The target is nucleoside 2-deoxyribosyltransferase: MAEQSRAYLAGPDVFLPNPLEMALNKKSLCTEFGIEGVFPLDAALNLSELSKMEQGYLISKENEKLIRTCQLVIANLTPFRGPSADVGTVYEVGFARALGLPIFGYTNISTPYNDRAIEFLGQNIIKTRNMITDAMNMHIESFDLRDNLMIDGGIRHSGGKFCATDSPPENLFTDLSAFKECLFAASEYFAREKGWDRSTEMDVSA

The starting binder is a nanobody, numbered sequentially along its chain: DVQLVESGGGLVQPGGSLRLSCAASESGPSFTLMAWYRQGPGEQRELVAVILDDDFIKYADSVKGRFTISRDNAKNMVYLLMSNLRPEDTAVYYCNRFRSQPWGQGTQVTVSS

Here is the predicted structure of the unmutated complex.
Amino acid sequence: MAEQSRAYLAGPDVFLPNPLEMALNKKSLCTEFGIEGVFPLDAALNLSELSKMEQGYLISKENEKLIRTCQLVIANLTPFRGPSADVGTVYEVGFARALGLPIFGYTNISTPYNDRAIEFLGQNIIKTRNMITDAMNMHIESFDLRDNLMIDGGIRHSGGKFCATDSPPENLFTDLSAFKECLFAASEYFAREKGWDRSTEMDVSA
Amino acid sequence: DVQLVESGGGLVQPGGSLRLSCAASESGPSFTLMAWYRQGPGEQRELVAVILDDDFIKYADSVKGRFTISRDNAKNMVYLLMSNLRPEDTAVYYCNRFRSQPWGQGTQVTVSS
Repeated sequence: MAEQSRAYLAGPDVFLPNPLEMALNKKSLCTEFGIEGVFPLDAALNLSELSKMEQGYLISKENEKLIRTCQLVIANLTPFRGPSADVGTVYEVGFARALGLPIFGYTNISTPYNDRAIEFLGQNIIKTRNMITDAMNMHIESFDLRDNLMIDGGIRHSGGKFCATDSPPENLFTDLSAFKECLFAASEYFAREKGWDRSTEMDVSA
Repeated sequence: DVQLVESGGGLVQPGGSLRLSCAASESGPSFTLMAWYRQGPGEQRELVAVILDDDFIKYADSVKGRFTISRDNAKNMVYLLMSNLRPEDTAVYYCNRFRSQPWGQGTQVTVSS
């Protein structure tokens, strides 16, 4: 049987109350699309006798190793602790982009980044004819993209897709409808790269 | 081993309709992500429609609005209702698990005036 493509499942999912349940749910969906899901917590790490700082460095290093074993990234880019995606996830997207991997992202908040940044800043914005600034006179980017242009651009240029939905607050980080869209987009990407009818080499027996 | 048998093809005039059926030899949840494919003369096989459940259905752009995929899990059946058929829909149609082997014999659909 042909080996499945391995997808690194990036996102703030590791911070959920039940992250292993989310890992199982995402991996089960990956299997339906012929993809092997790899969750950041999959590595068995011996953290005993390490300081918290040392644990952080080891986890970072091991997550990069996991990404290097994968053929794509599927990233949960739902805004986390602010108006933008989780910074660790964004780093992993950039790392994968440099490796030449296709990147598929999703967000459960479809509002454009500039609107989320303005809402986050509230009364501390200044609008002029040509720009919006915060109370420190820092410009607020306005490109009508899902997140920072480096994230949207990176995904686009990788050959991937950035999917979005609007989830109820109670399901903000657990709604997987947009994740399924990423899986479908990923399956189409690899079908085009492999010439669809040759994705497996199981032909008629002699 | 579970076999998939396609049926319902035939010769129709442009604008006509057909309903294709895909019967599984055994019941089971292993057929949760199902698809219809087609292969025209001298062409590569292409994905036409995919169904995971009632909330996840996809169509190729060339068939959106004209074709409807559905399933009846109690009968182990997957269907493709094709409406407003065009000559370019002429192909052998195959049912399978999404991106799986082996392929059945398919069912021929010919759209000709």

All structures and binding effects here are predicted by computation, not measured.

## Mutant 1

Compared with the starting design, does the D54S/F98Y mutant have improved predicted binding?

Yes, predicted binding improves, and both substitutions are carried forward. In CDR3, F98 lies against the target's F33 and F184. Tyrosine keeps that aromatic packing and adds a hydroxyl, forming hydrogen bonds to target S187 and E188. The pose shifts, and binder R99 gains a salt bridge to E188. Position 54 in CDR2 makes no lasting contact either way, so F98Y is the likelier contributor, though it is not tested alone.

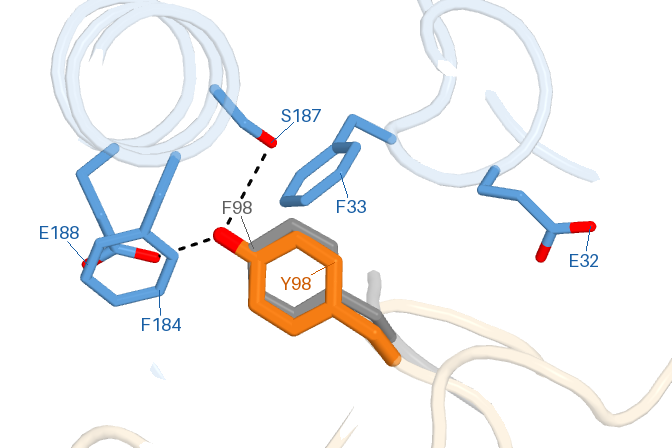
F98Y beside target F33, F184, S187 and E188, with the old side chain gray, the new one orange and target residues blue. These views use one predicted model apiece and draw its polar contacts as dashes; a bond that most other predictions lack is treated as absent in the text.

## Mutant 2

Should K58F, R97M and R99H go into an affinity-maturation round together?

No; they are predicted to undermine binding severely. The mutant has no reliable modelled placement. Before the change, K58 in CDR2 forms a salt bridge with target E181 and R99 in CDR3 with target E188, while R97 has no stable contact. Removing positive charge opposite these glutamates may be the cost.

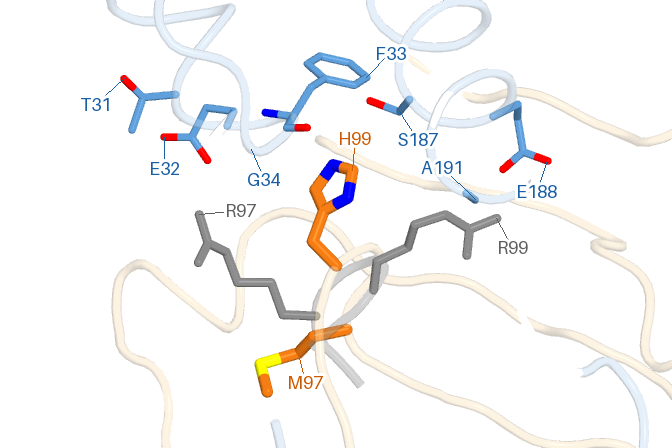
R99H and R97M with target residues including F33, E188 and A191.

## Mutant 3

Would you expect K58V with Y98R to loosen the binder's hold?

Yes, the predicted hold is far looser, and no dependable pose emerges. Valine cannot reproduce K58's salt bridge to target E181, and arginine replaces the ring that rests on target F33 and F184 with a flexible, charged chain. Either change could be responsible.

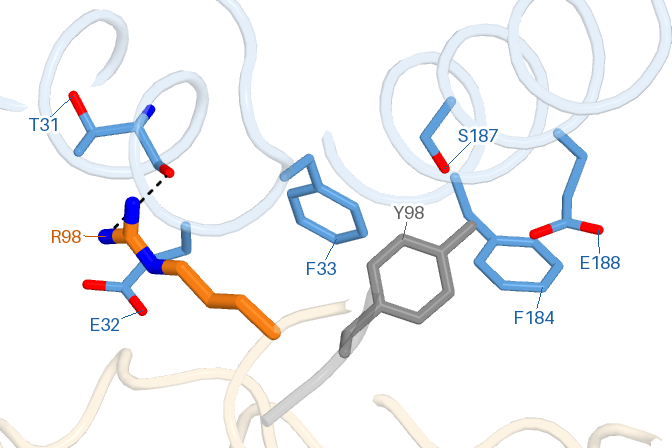
Y98R with target F33, F184, S187 and E188.

## Mutant 4

For predicted binding, is L52R/R97E/S100G an upgrade or a downgrade?

A large downgrade. The model cannot place this mutant with confidence. L52 in CDR2 touches target K180, so arginine there would bring positive charges together, a plausible penalty. CDR3 positions 97 and 100 have no persistent target contact beforehand, although the charge reversal at 97 could matter indirectly.

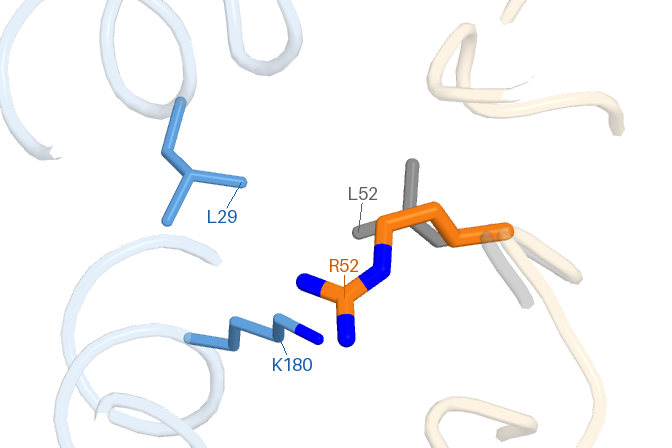
L52R laid onto the earlier design's pose, with target L29 and K180.

## Mutant 5

Can T32L/F56Y out-bind the best design so far in the prediction?

No, it falls far short, and its position on the target is uncertain. T32 in CDR1 donates a hydrogen bond to target E32, which a leucine side chain cannot do. F56 in CDR2 nestles among target F33, K180, E181 and F184, where an added hydroxyl may fit poorly. The two effects cannot be separated.

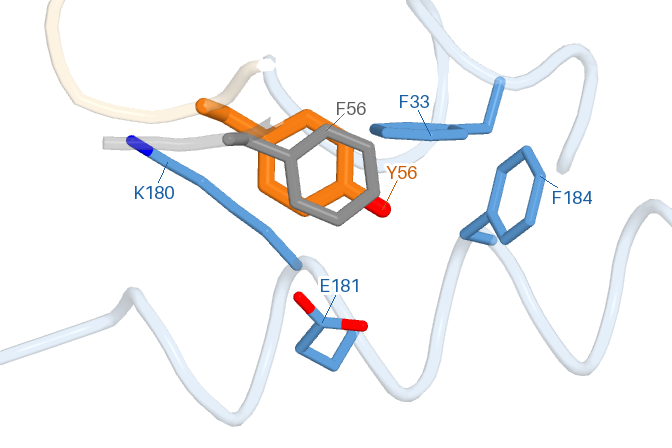
F56Y among target F33, K180, E181 and F184.

## Mutant 6

Where does L52M/S100G/Q101G land relative to the best design so far?

Above it in predicted binding, so all three substitutions are kept. Where L52 meets only target K180, the longer, flexible methionine also reaches the hydrophobic L29 and F33. Neither CDR3 glycine holds a target contact; previously, Q101 just grazes target T200, against which framework E46 now packs.

The gain comes despite losing binder T32's hydrogen bond to E32 and R99's salt bridge to E188. Broader hydrophobic packing may outweigh them, though the glycines could also contribute.

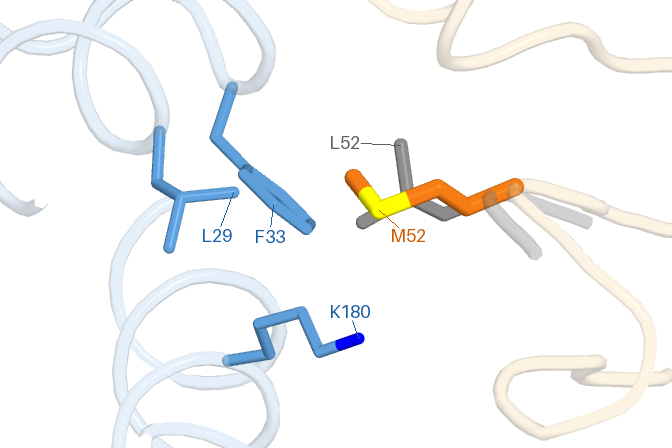
L52M with target L29, F33 and K180.

## Mutant 7

Against the best design so far, does S30D/L33I/R99K improve predicted binding?

No, predicted binding declines sharply. In CDR1, position 30 loses a faint contact with target E32, while I33 packs against target E32 and F33 as leucine does. K99 trades arginine's contact with target G34 for packing on S187 and a salt bridge to E188, and binder T32 regains its hydrogen bond. These seemingly favorable contacts do not explain the decline.

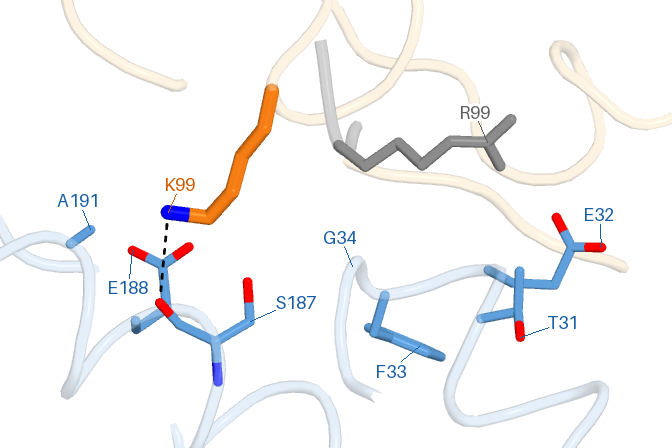
R99K with target G34, S187 and E188.

## Mutant 8

Should F56L and Y98D be taken into affinity maturation?

No; the pair is expected to weaken binding greatly. No trustworthy complex is obtained. Both substitutions remove aromatic rings that contact target F33 and F184. Aspartate at 98 would also put a negative charge near target E188, with which tyrosine forms a hydrogen bond. Lost packing and repulsion are both plausible causes.

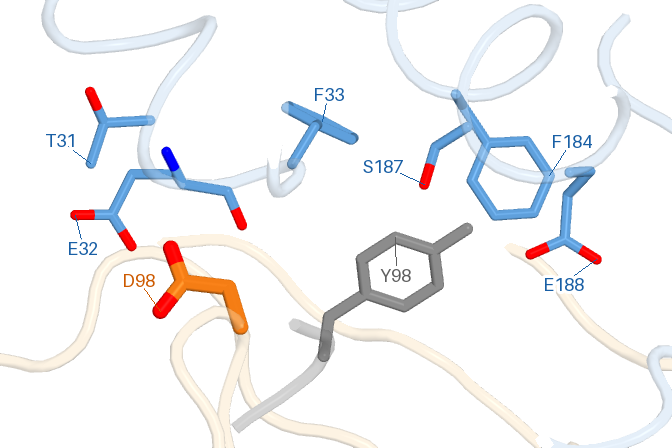
Y98D laid onto the earlier design's pose, with target F33, F184, S187 and E188.

## Mutant 9

Would you expect L33Y, K58T and Y98R to loosen the hold on the target?

Yes, it loosens greatly in the prediction, leaving the pose unresolved. As in mutant 3, the binder gives up both the Y98 ring and the lysine paired with target E181. Tyrosine at binder position 33 also adds bulk where leucine meets target E32 and F33, which may crowd the site.

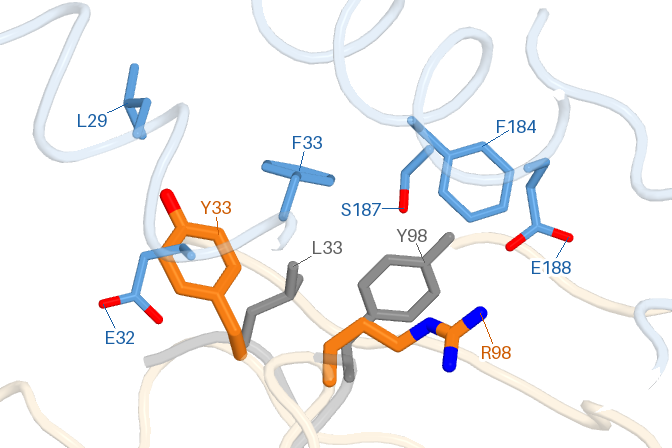
Y98R and L33Y laid onto the earlier design's pose, with target E32, F33, F184 and E188.

## Mutant 10

Is T32N/K58R/Y98K a predicted upgrade or downgrade?

A steep downgrade. N32 still touches target E32, and R58 preserves the contacts with E181 and F184. K98 keeps contact with F184, hydrogen-bonds to S187 and forms a salt bridge with E188, but no longer packs on target F33. The pose shifts: binder R99 gains a backbone hydrogen bond to E32, and E46 leaves target T200. This suggests that a charge pair may not make up for the ring at 98.

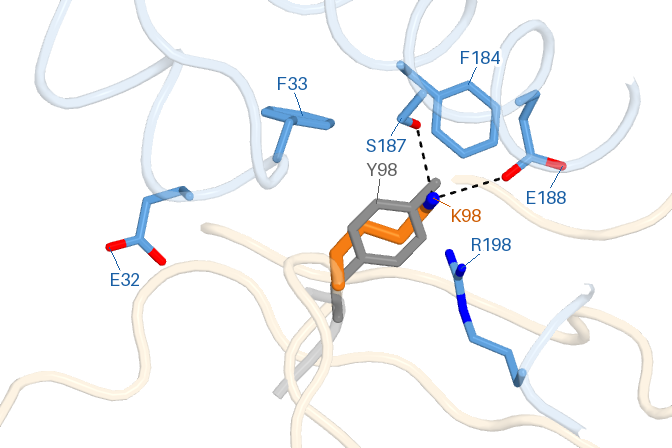
Y98K with target F33, F184, S187 and E188.

## Mutant 11

Is T32K/L33N/Y98F predicted to out-bind the best design so far?

No, it falls short, and it adopts a different pose. K32 loses threonine's contact with target E32 despite their opposite charges. Polar N33 keeps E32 but loses the hydrophobic target F33. F98 retains the ring's packing without the hydrogen bonds to target S187 and E188. Any of these losses could contribute.

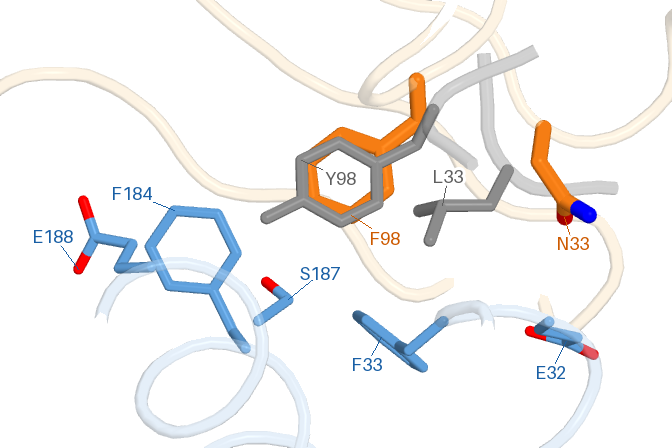
Y98F and L33N with target E32, F33, F184, S187 and E188.

## Mutant 12

Where does S30A/L33I/Y59K stand against the best design so far?

Below it in predicted binding. I33 keeps leucine's partners, while A30 loses a light touch on target E32, and K59 in CDR2 loses tyrosine's marginal contacts with target M202 and D203. Binder V50, Y98 and R99 gain some packing, but M52 leaves target L29 and E46 leaves T200. L33I also appears in mutant 7, so isoleucine's branching may be unhelpful, but the contacts give no clear cause.

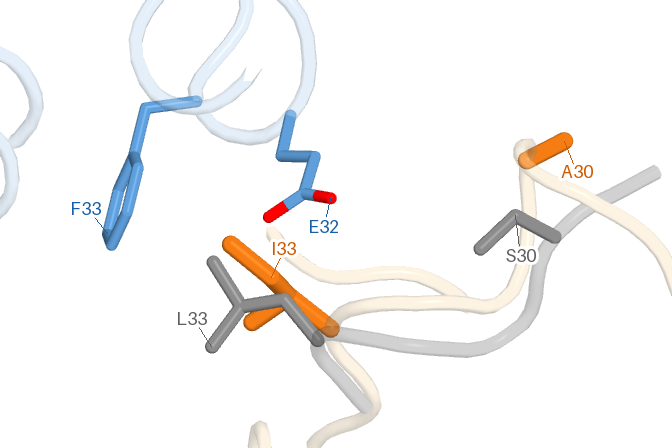
L33I and S30A with target E32 and F33.

## Mutant 13

Does S30T/V50S/F56P show improved predicted binding over the best design so far?

No, predicted binding drops steeply, with no convincing placement on the target. S30 only brushes target E32, as CDR2's V50 does F184 and M202. F56P is therefore the main suspect: proline removes a well-packed ring and constrains the CDR2 backbone.

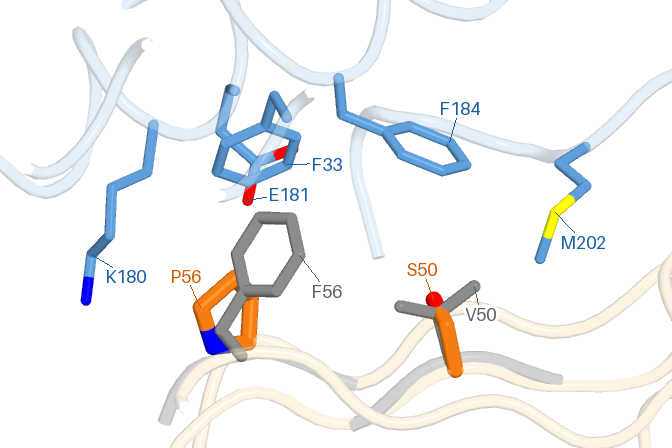
F56P and V50S laid onto the earlier design's pose, with target F33, K180, E181, F184 and M202.

## Mutant 14

Should I57T and Y98L go into an affinity-maturation round?

No; together they are predicted to undermine binding badly. Position 57 in CDR2 has no steady partner before or after. L98 still packs against target F33 and F184 but loses the interactions with S187 and E188. Binder V50 gains packing on F184, while L33 loses target E32. Hydrophobicity alone appears insufficient at 98, although I57T could act indirectly.

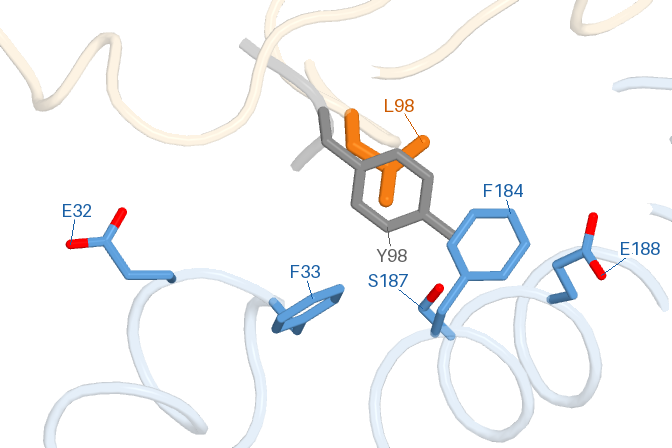
Y98L with target F33, F184, S187 and E188.

## Mutant 15

Would you expect T32H, F56Y and K58W to loosen the binder's grip?

Yes, the modelled grip is much weaker. H32 gains a hydrogen bond to target E32, and Y56 keeps phenylalanine's partners. W58 stays against target F184 but cannot form the salt bridge to E181. The pose shifts, and although Y98 and R99 find some new packing, Y98 loses target F33, L33 loses E32 and E46 loses T200. The missing charge and the displaced packing are likely factors.

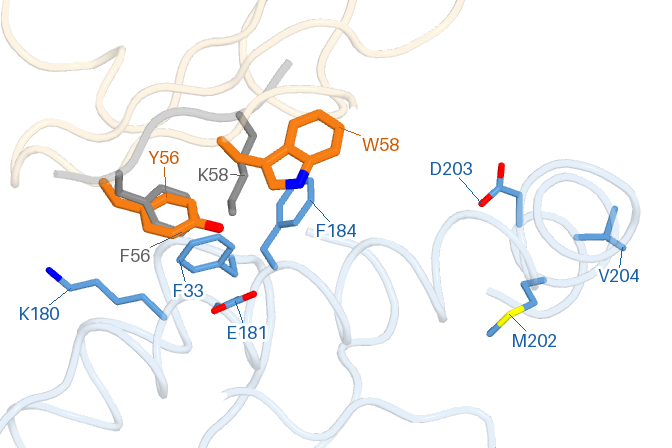
F56Y and K58W with target F33, K180, E181 and F184.

## What the target wants

The best design overall is mutant 6, carrying L52M, D54S, F98Y, S100G and Q101G. It is predicted to bind far better than the start, with moderate confidence in its modelled interface.

Its sequence is: DVQLVESGGGLVQPGGSLRLSCAASESGPSFTLMAWYRQGPGEQRELVAVIMDSDFIKYADSVKGRFTISRDNAKNMVYLLMSNLRPEDTAVYYCNRYRGGPWGQGTQVTVSS

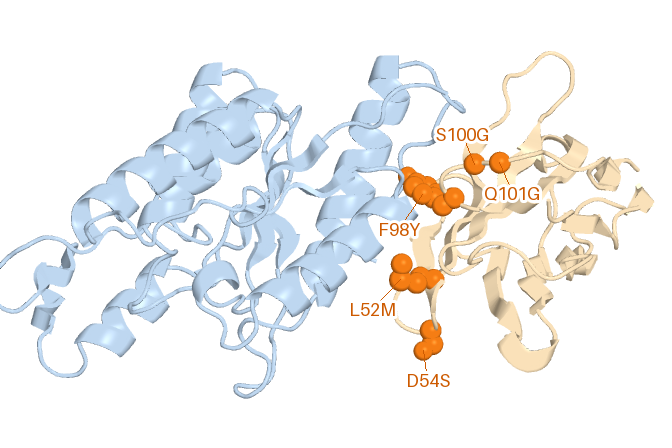
The final complex, with the target pale blue, the binder pale orange and side chains that differ from the start as orange spheres.

The predictions favor covering the target's helical F33 and F184 patch with hydrophobic side chains and matching the polar residues around it. Since every mutant combines substitutions, preferences at single positions are inferences.

Binder position 98 favors tyrosine, whose ring packs on the patch while it hydrogen-bonds to target S187 and E188. Position 56 favors phenylalanine, 52 a flexible methionine that reaches target L29, and 33 leucine. At the edge, binder K58 supplies a positive charge for target E181, and D53 a negative one for K180. The framework also contributes: L47 packs against target F184 and M202, and K64 pairs with D203, although neither is varied here.

The predictions argue against removing the rings at 56 or 98, neutralizing position 58, or placing like charges opposite target K180 or E188. Nor do they reliably reward an extra salt bridge or hydrogen bond, especially when packing on target F33 is lost.